# Design review: a minibinder against a YlbF family regulator

The target is a YlbF family regulator from Bacillota.

Target sequence: MLNNSEYIELCEAIGDEILSLPICQTYKKLQHEINNNLEILQLINEFEKAKVSYADVERYGGKYHPDYKDVSERLIEAKSNLFQNPSIKAFKACEKEIQSILDEIAKHISQTIEFKIEKKNKACGCGSGNCSR

Starting binder sequence: MLLEELKPSTPEEVVEGALALAEVRFELFGGSWSARFRRQAREAIRALEEVAEAAGLPPEKLERIRRAARRMREEIPDPPSF

Computed backbone of the complex, before any changes:
Amino acid sequence: MLNNSEYIELCEAIGDEILSLPICQTYKKLQHEINNNLEILQLINEFEKAKVSYADVERYGGKYHPDYKDVSERLIEAKSNLFQNPSIKAFKACEKEIQSILDEIAKHISQTIEFKIEKKNKACGCGSGNCSR
Amino acid sequence: MLLEELKPSTPEEVVEGALALAEVRFELFGGSWSARFRRQAREAIRALEEVAEAAGLPPEKLERIRRAARRMREEIPDPPSF
Repeated sequence: MLNNSEYIELCEAIGDEILSLPICQTYKKLQHEINNNLEILQLINEFEKAKVSYADVERYGGKYHPDYKDVSERLIEAKSNLFQNPSIKAFKACEKEIQSILDEIAKHISQTIEFKIEKKNKACGCGSGNCSR
Repeated sequence: MLLEELKPSTPEEVVEGALALAEVRFELFGGSWSARFRRQAREAIRALEEVAEAAGLPPEKLERIRRAARRMREEIPDPPSF
């Protein structure tokens, strides 16, 4: 059994250990690489532009719009170019793995935590809002 | 192994666990290019706030948690995503 000070230290240690995991370090490096790689940023920007163009055409005529084929092909190509980039592939793989790890940790913590906020929200007390306070 | 020792026995300990997890998600996902992961970080911060409000903390400790949550929430950007 841990006292309060030891429990806080354990929580901080677990946080530090998670952030120190190789997969998390790789993820942070990939975020940095994406943020500082002009070619990748241009791929992201082109994908965003293609999404906007497709949404405009979809709203204004859909398949009957004169530009439908062009915006659809642009979107498919922009998506392919972005998601075939090795850094983007690695980034998305890291996201999946980290999400799985954090979900497992949350599951373990939920099994050891019995605090239930929702049940407290339904508590009825006649002395709360209607009495002199 | 450390997870097995993570057994809160007080509301304050529950809040500290929630804070640690929110900070991890914030550090990893707050600046993520993934809108879903940025949303997960925001949701973890919100869960921290809800647990802290329910825990009956001393006012000074509650304010510390609120400042940390506000700082994290305000620092999550809203860039284009994929």

All complexes here are computer models, and the binding outcomes drawn from them are predictions, not measurements.

## Step 1: A54L

The starting design is the first template. A54L enlarges an alanine in the binder's second helix that rests against target I117. Summary for A54L: a neutral change in predicted binding. The leucine meets the same I117 and reaches nothing new, so its extra bulk seems to go unused. The template keeps A54.

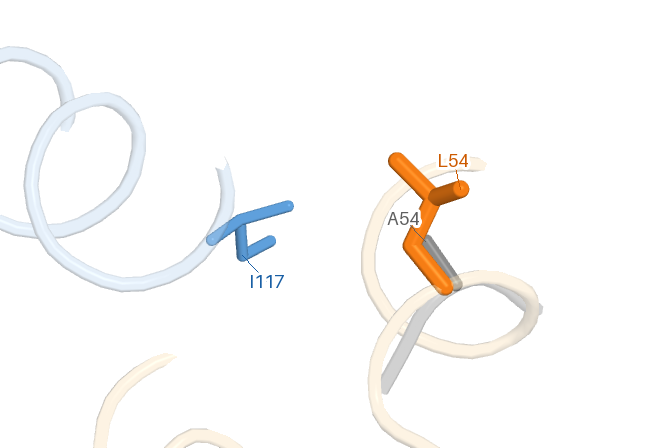
A54L beside target I117, with the old side chain in gray, the new one in orange and the target residue in blue. Dashes in these pictures mark polar contacts in a single prediction; the text goes by what most predictions agree on, which may be fewer bonds.

## Step 2: E5G/L28E

E5, in the binder's opening loop, touches target L10, while L28 in its first helix sits against target L19 and C24. Against the template, the E5G/L28E variant loses heavily on predicted affinity and is dropped. It cannot be placed reliably on the target, so its contacts are unknown. A carboxylate would probably be costly to bury on that nonpolar patch, although glycine may also loosen the loop.

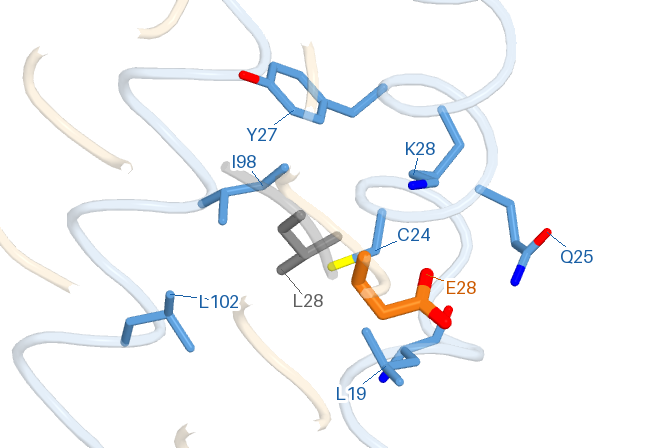
L28E, overlaid on the template's pose, among target residues including L19, C24, Y27 and I98.

## Step 3: A20E/L21T

Both substitutions fall in the binder's first helix, where A20 contacts target C11 and L21 contacts target I105 and I109. In the models, A20E/L21T appears to compromise binding severely, and the template stands. No dependable bound arrangement emerges. The pair adds a charge and a short polar side chain to a hydrophobic face, and either or both could be responsible.

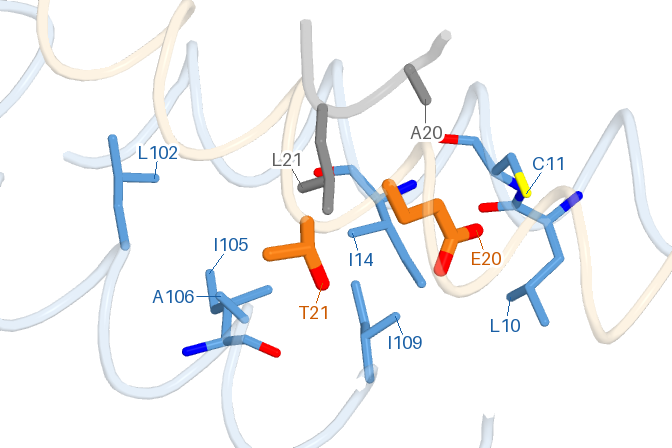
A20E/L21T, overlaid on the template's pose, with target residues including C11, I14, I105 and I109.

## Step 4: A54Y

A54Y puts an aromatic ring in place of the binder alanine next to target I117. Summary for A54Y: no real change in computed affinity. The tyrosine only grazes target K120, and elsewhere binder G31 gains a backbone hydrogen bond to target Q31. With leucine also neutral, position 54 looks peripheral, and alanine stays.

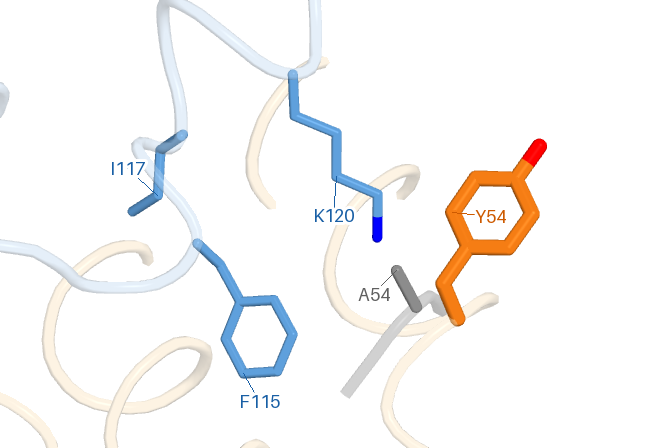
A54Y with target F115, I117 and K120.

## Step 5: L28D/F82L

Binder L28 lies against target L19 and C24. The binder's last residue, F82, nestles among target I44, F47, L82, F83, I88, F91 and K92, with a backbone hydrogen bond to K92. Against the template, L28D/F82L loses by a wide margin on predicted affinity and is set aside.

The model yields no trustworthy placement. Both variants with an acid at position 28 fare badly, suggesting a need for a nonpolar side chain, but neither isolates that substitution. Leucine may also underfill the aromatic pocket around position 82.

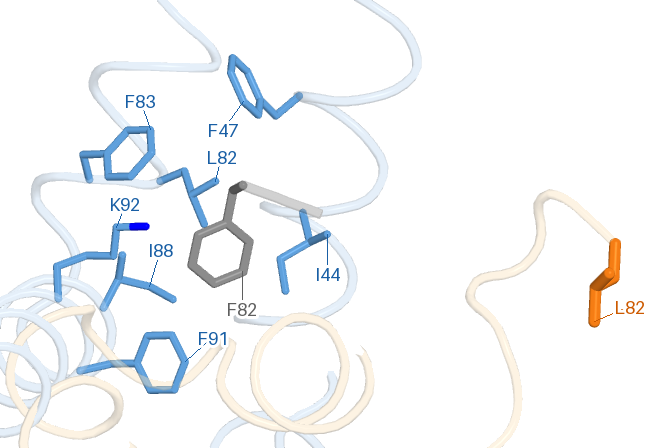
F82L, overlaid on the template's pose, among target residues including I44, F47, F83 and F91.

## Step 6: F37G

F37G removes a ring from the binder's second helix that leans on target E95 and Q99. By the predictions, F37G appears to boost binding greatly, and the variant becomes the template.

Glycine itself hardly reaches E95, but binder F29 now lies against target E95 and Q99 and leaves L102. Binder W33 gains target I88 while losing L41 and a hydrogen bond to N35. A plausible reading is that the ring crowds a polar stretch of the target, and that removing it lets its neighbours settle, despite glycine's usual cost in a helix.

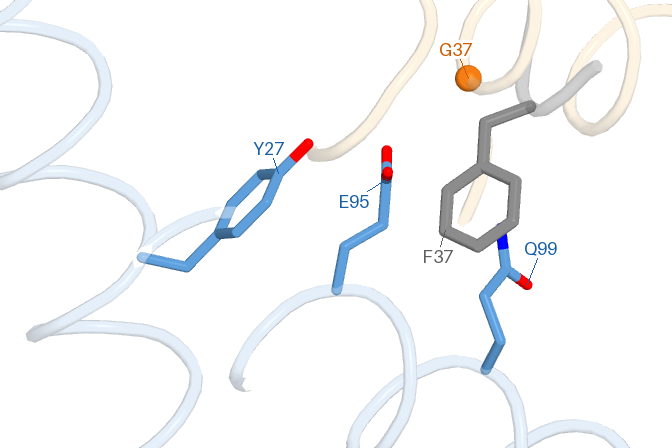
F37G with target Y27, E95 and Q99.

## Step 7: E27T

E27, in the binder's first helix, touches target L19 and makes a backbone hydrogen bond to target K28. Summary for E27T: predicted to be neutral. Threonine keeps the L19 contact without the hydrogen bond, which suggests that the bond contributes little. E27 is retained.

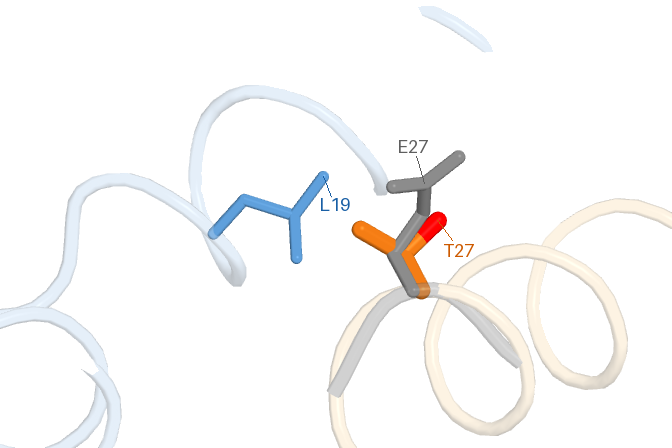
E27T next to target L19.

## Step 8: E5S

E5S shortens the binder loop residue lying on target L10 and removes its charge. Against the template, the E5S variant ties on modelled affinity and is not carried forward. Serine still meets L10, and binder L2, L3 and P11 pick up target A13, H108 and F115, respectively. These additions bring no evident benefit, and the charge at position 5 seems dispensable.

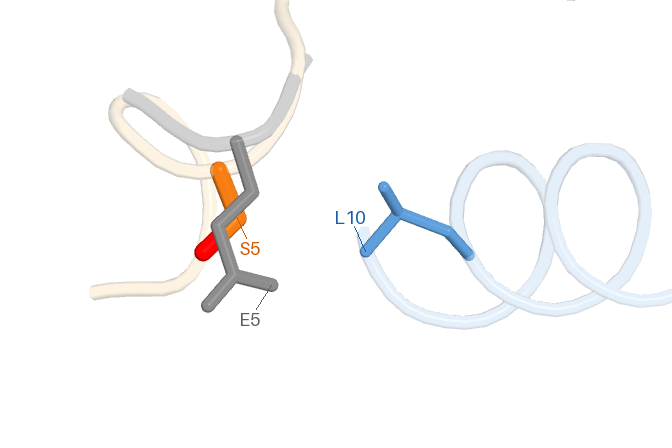
E5S next to target L10.

## Step 9: A20L

A20L enlarges the alanine in the binder's first helix that faces target C11. In the models, A20L appears to strengthen binding, and it joins F37G in the template.

Leucine keeps C11 as its partner. Binder L3 gains target H108, binder S32 settles against target Y27, and binder L6 trades packing against target Y7 for a backbone hydrogen bond. Binder L21 and V24 lose target I105 and G15, respectively. Fuller coverage of a nonpolar surface is the likely benefit, though these mixed shifts do not establish it.

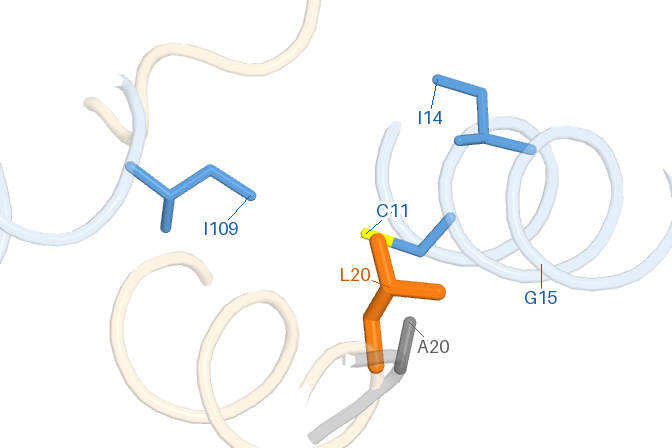
A20L with target C11, I14, G15 and I109.

## Step 10: R25L

R25, in the binder's first helix, lies along target L102 and forms a salt bridge with target D103. Summary for R25L: predicted binding is about level, so R25 stays. Leucine preserves the L102 contact but cannot pair with D103. Among other shifts, binder P8 gains a backbone hydrogen bond to target K116. Either this salt bridge is worth little or the rearrangements offset its loss.

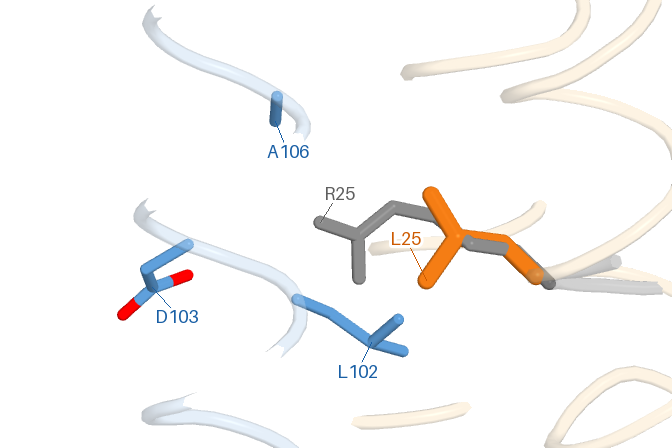
R25L with target L102, D103 and A106.

## Step 11: L21W

In the current template, binder L21 sits against target A106 and I109. The L21W variant loses badly to that template on computed affinity and is discarded. Tryptophan keeps both partners and adds target L102 and I105, while binder F29 loses target E95. More contact need not mean a better fit: the large ring may wedge between closely packed helices.

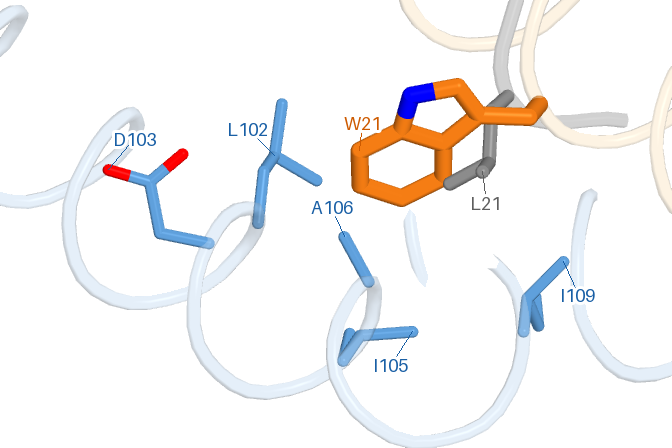
L21W with target L102, D103, I105, A106 and I109.

## Step 12: L3N

L3N makes a polar residue of a leucine in the binder's opening loop that touches target I105 and H108. As modelled, L3N appears to be neutral, and L3 remains. Asparagine gives up I105 but stays against H108 and hydrogen-bonds to it, while binder R36 gains a hydrogen bond to target Q99. The polar gains may balance the lost hydrophobic contact.

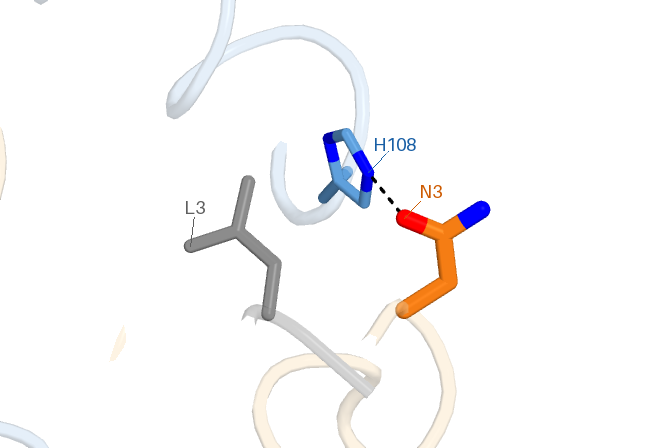
L3N next to target H108.

## Step 13: R42D

R42D reverses the charge of a residue in the binder's second helix that has no lasting contact with the target. Summary for R42D: a predicted setback, so R42 is kept. Aspartate makes no stable contact either, and binder L2 and L6 gain target L10 and Y7, so the contacts do not explain the loss. Aspartate's poor helix propensity or the altered charge balance might.

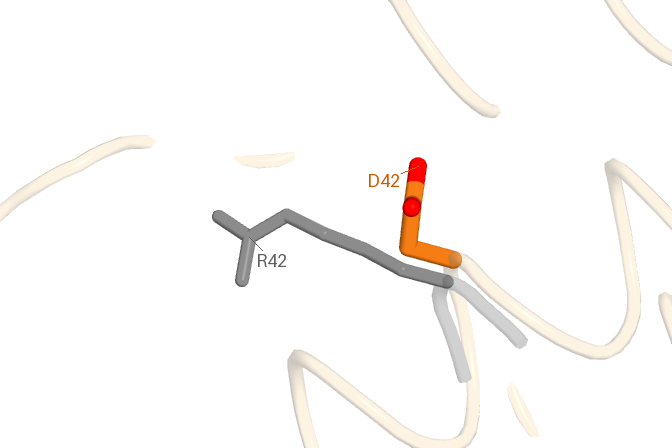
R42D on the binder, with no target residue near enough to draw.

## Step 14: L2R/Q40R

Binder L2, in the opening loop, has no consistent partner in this template, and Q40 in the second helix only brushes target Q99. Against the template, L2R/Q40R wins on predicted affinity, and both substitutions are carried forward.

R40 hydrogen-bonds to target Q99 and forms a salt bridge with target D103. R2 lies against target L10, and binder M1 gains target E17. A long cationic side chain reaching D103 is an attractive explanation, but neither arginine is tested alone.

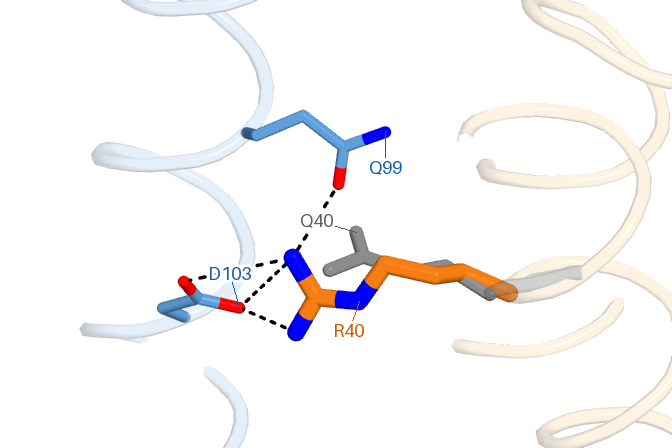
Q40R with target Q99 and D103.

## Step 15: E4D/A47T

Binder E4, in the opening loop, skims target H108, and A47 in the second helix skims target K116. By the predictions, E4D/A47T appears to leave binding much as it is. D4 remains at the fringe of H108, and T47 just reaches target I117. Both positions seem too marginal for these modest changes to matter, and neither substitution is kept.

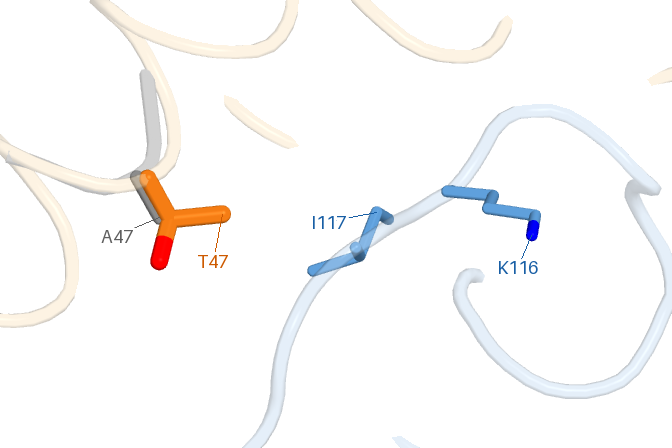
A47T with target K116 and I117.

## Step 16: L20M

Binder L20 now rests on target C11 and I14, and L20M gives it an unbranched side chain of similar size. Summary for L20M: a neutral change in the prediction. Methionine touches target C11 and G15, while binder V24 gains target G15 and loses L102. Either medium-sized hydrophobic residue seems to serve, and the template keeps leucine.

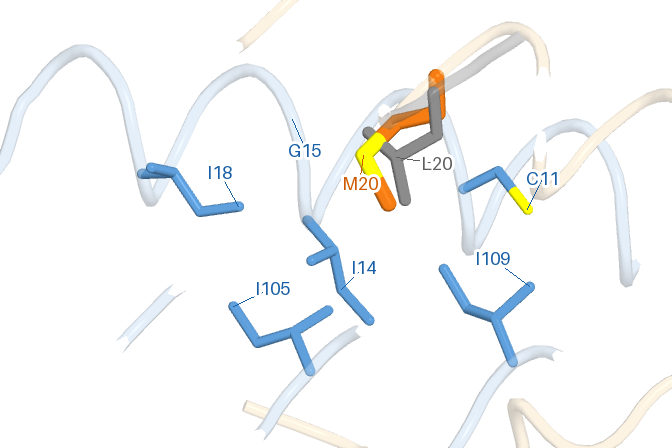
L20M among target residues including C11, I14, G15 and I18.

## Step 17: S32T

S32, in the loop between the binder's helices, touches and hydrogen-bonds to target Y27. Against the template, S32T ties on expected affinity and is not adopted. Threonine keeps both interactions and adds contact with target Q31. However, binder G31 loses its backbone hydrogen bond to Q31, and binder E27 loses a salt bridge with target K28. The retained hydroxyl may account for the tolerance.

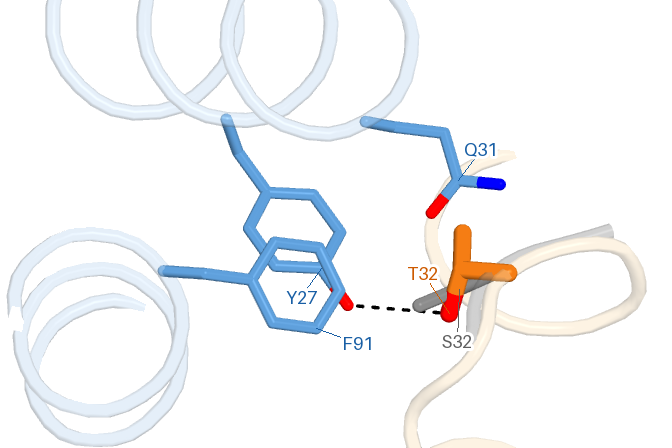
S32T with target Y27, Q31 and F91.

## The best design and what the target favors

The best design is the template from step 14. It carries L2R/A20L/F37G/Q40R, has a confidently modelled interface, and is predicted to bind far better than the start.

Final sequence: MRLEELKPSTPEEVVEGALLLAEVRFELFGGSWSARGRRRAREAIRALEEVAEAAGLPPEKLERIRRAARRMREEIPDPPSF

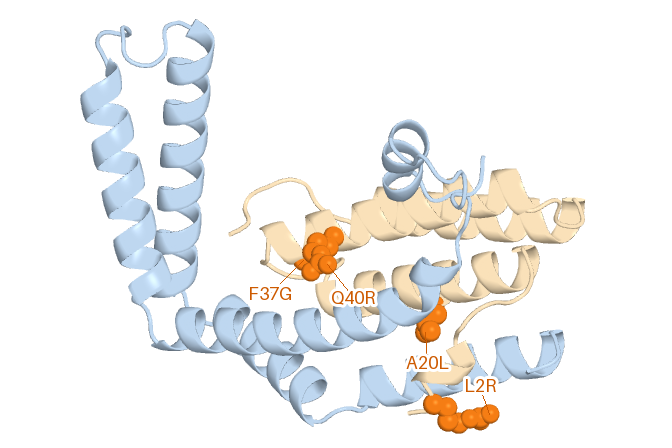
The final complex, with the target in pale blue, the binder in pale orange and side chains that differ from the start as orange spheres.

The predictions favor a hydrophobic face on the binder's first helix, with L20, L21, V24 and L28 covering target C11, I14, I18, L19, C24, L102 and I109. Position 20 does best with leucine or methionine, and positions 21 and 28 with leucine. Binder W33 and F82 fill further nonpolar sites around target I44 and F91, though neither is tested alone.

Near target E95, Q99 and D103, the models favor room and polar partners: glycine over phenylalanine at binder position 37, and arginine at 40, a substitution tested only alongside L2R. Serine or threonine at 32 supplies a hydroxyl for target Y27. Binder positions 3, 4, 5, 25, 27, 47 and 54 tolerate the substitutions tried without gaining from them.

The predictions argue against tryptophan at binder position 21 and aspartate at 42. On the evidence of paired substitutions only, they also discourage acids at 20 or 28, threonine at 21 and leucine at 82.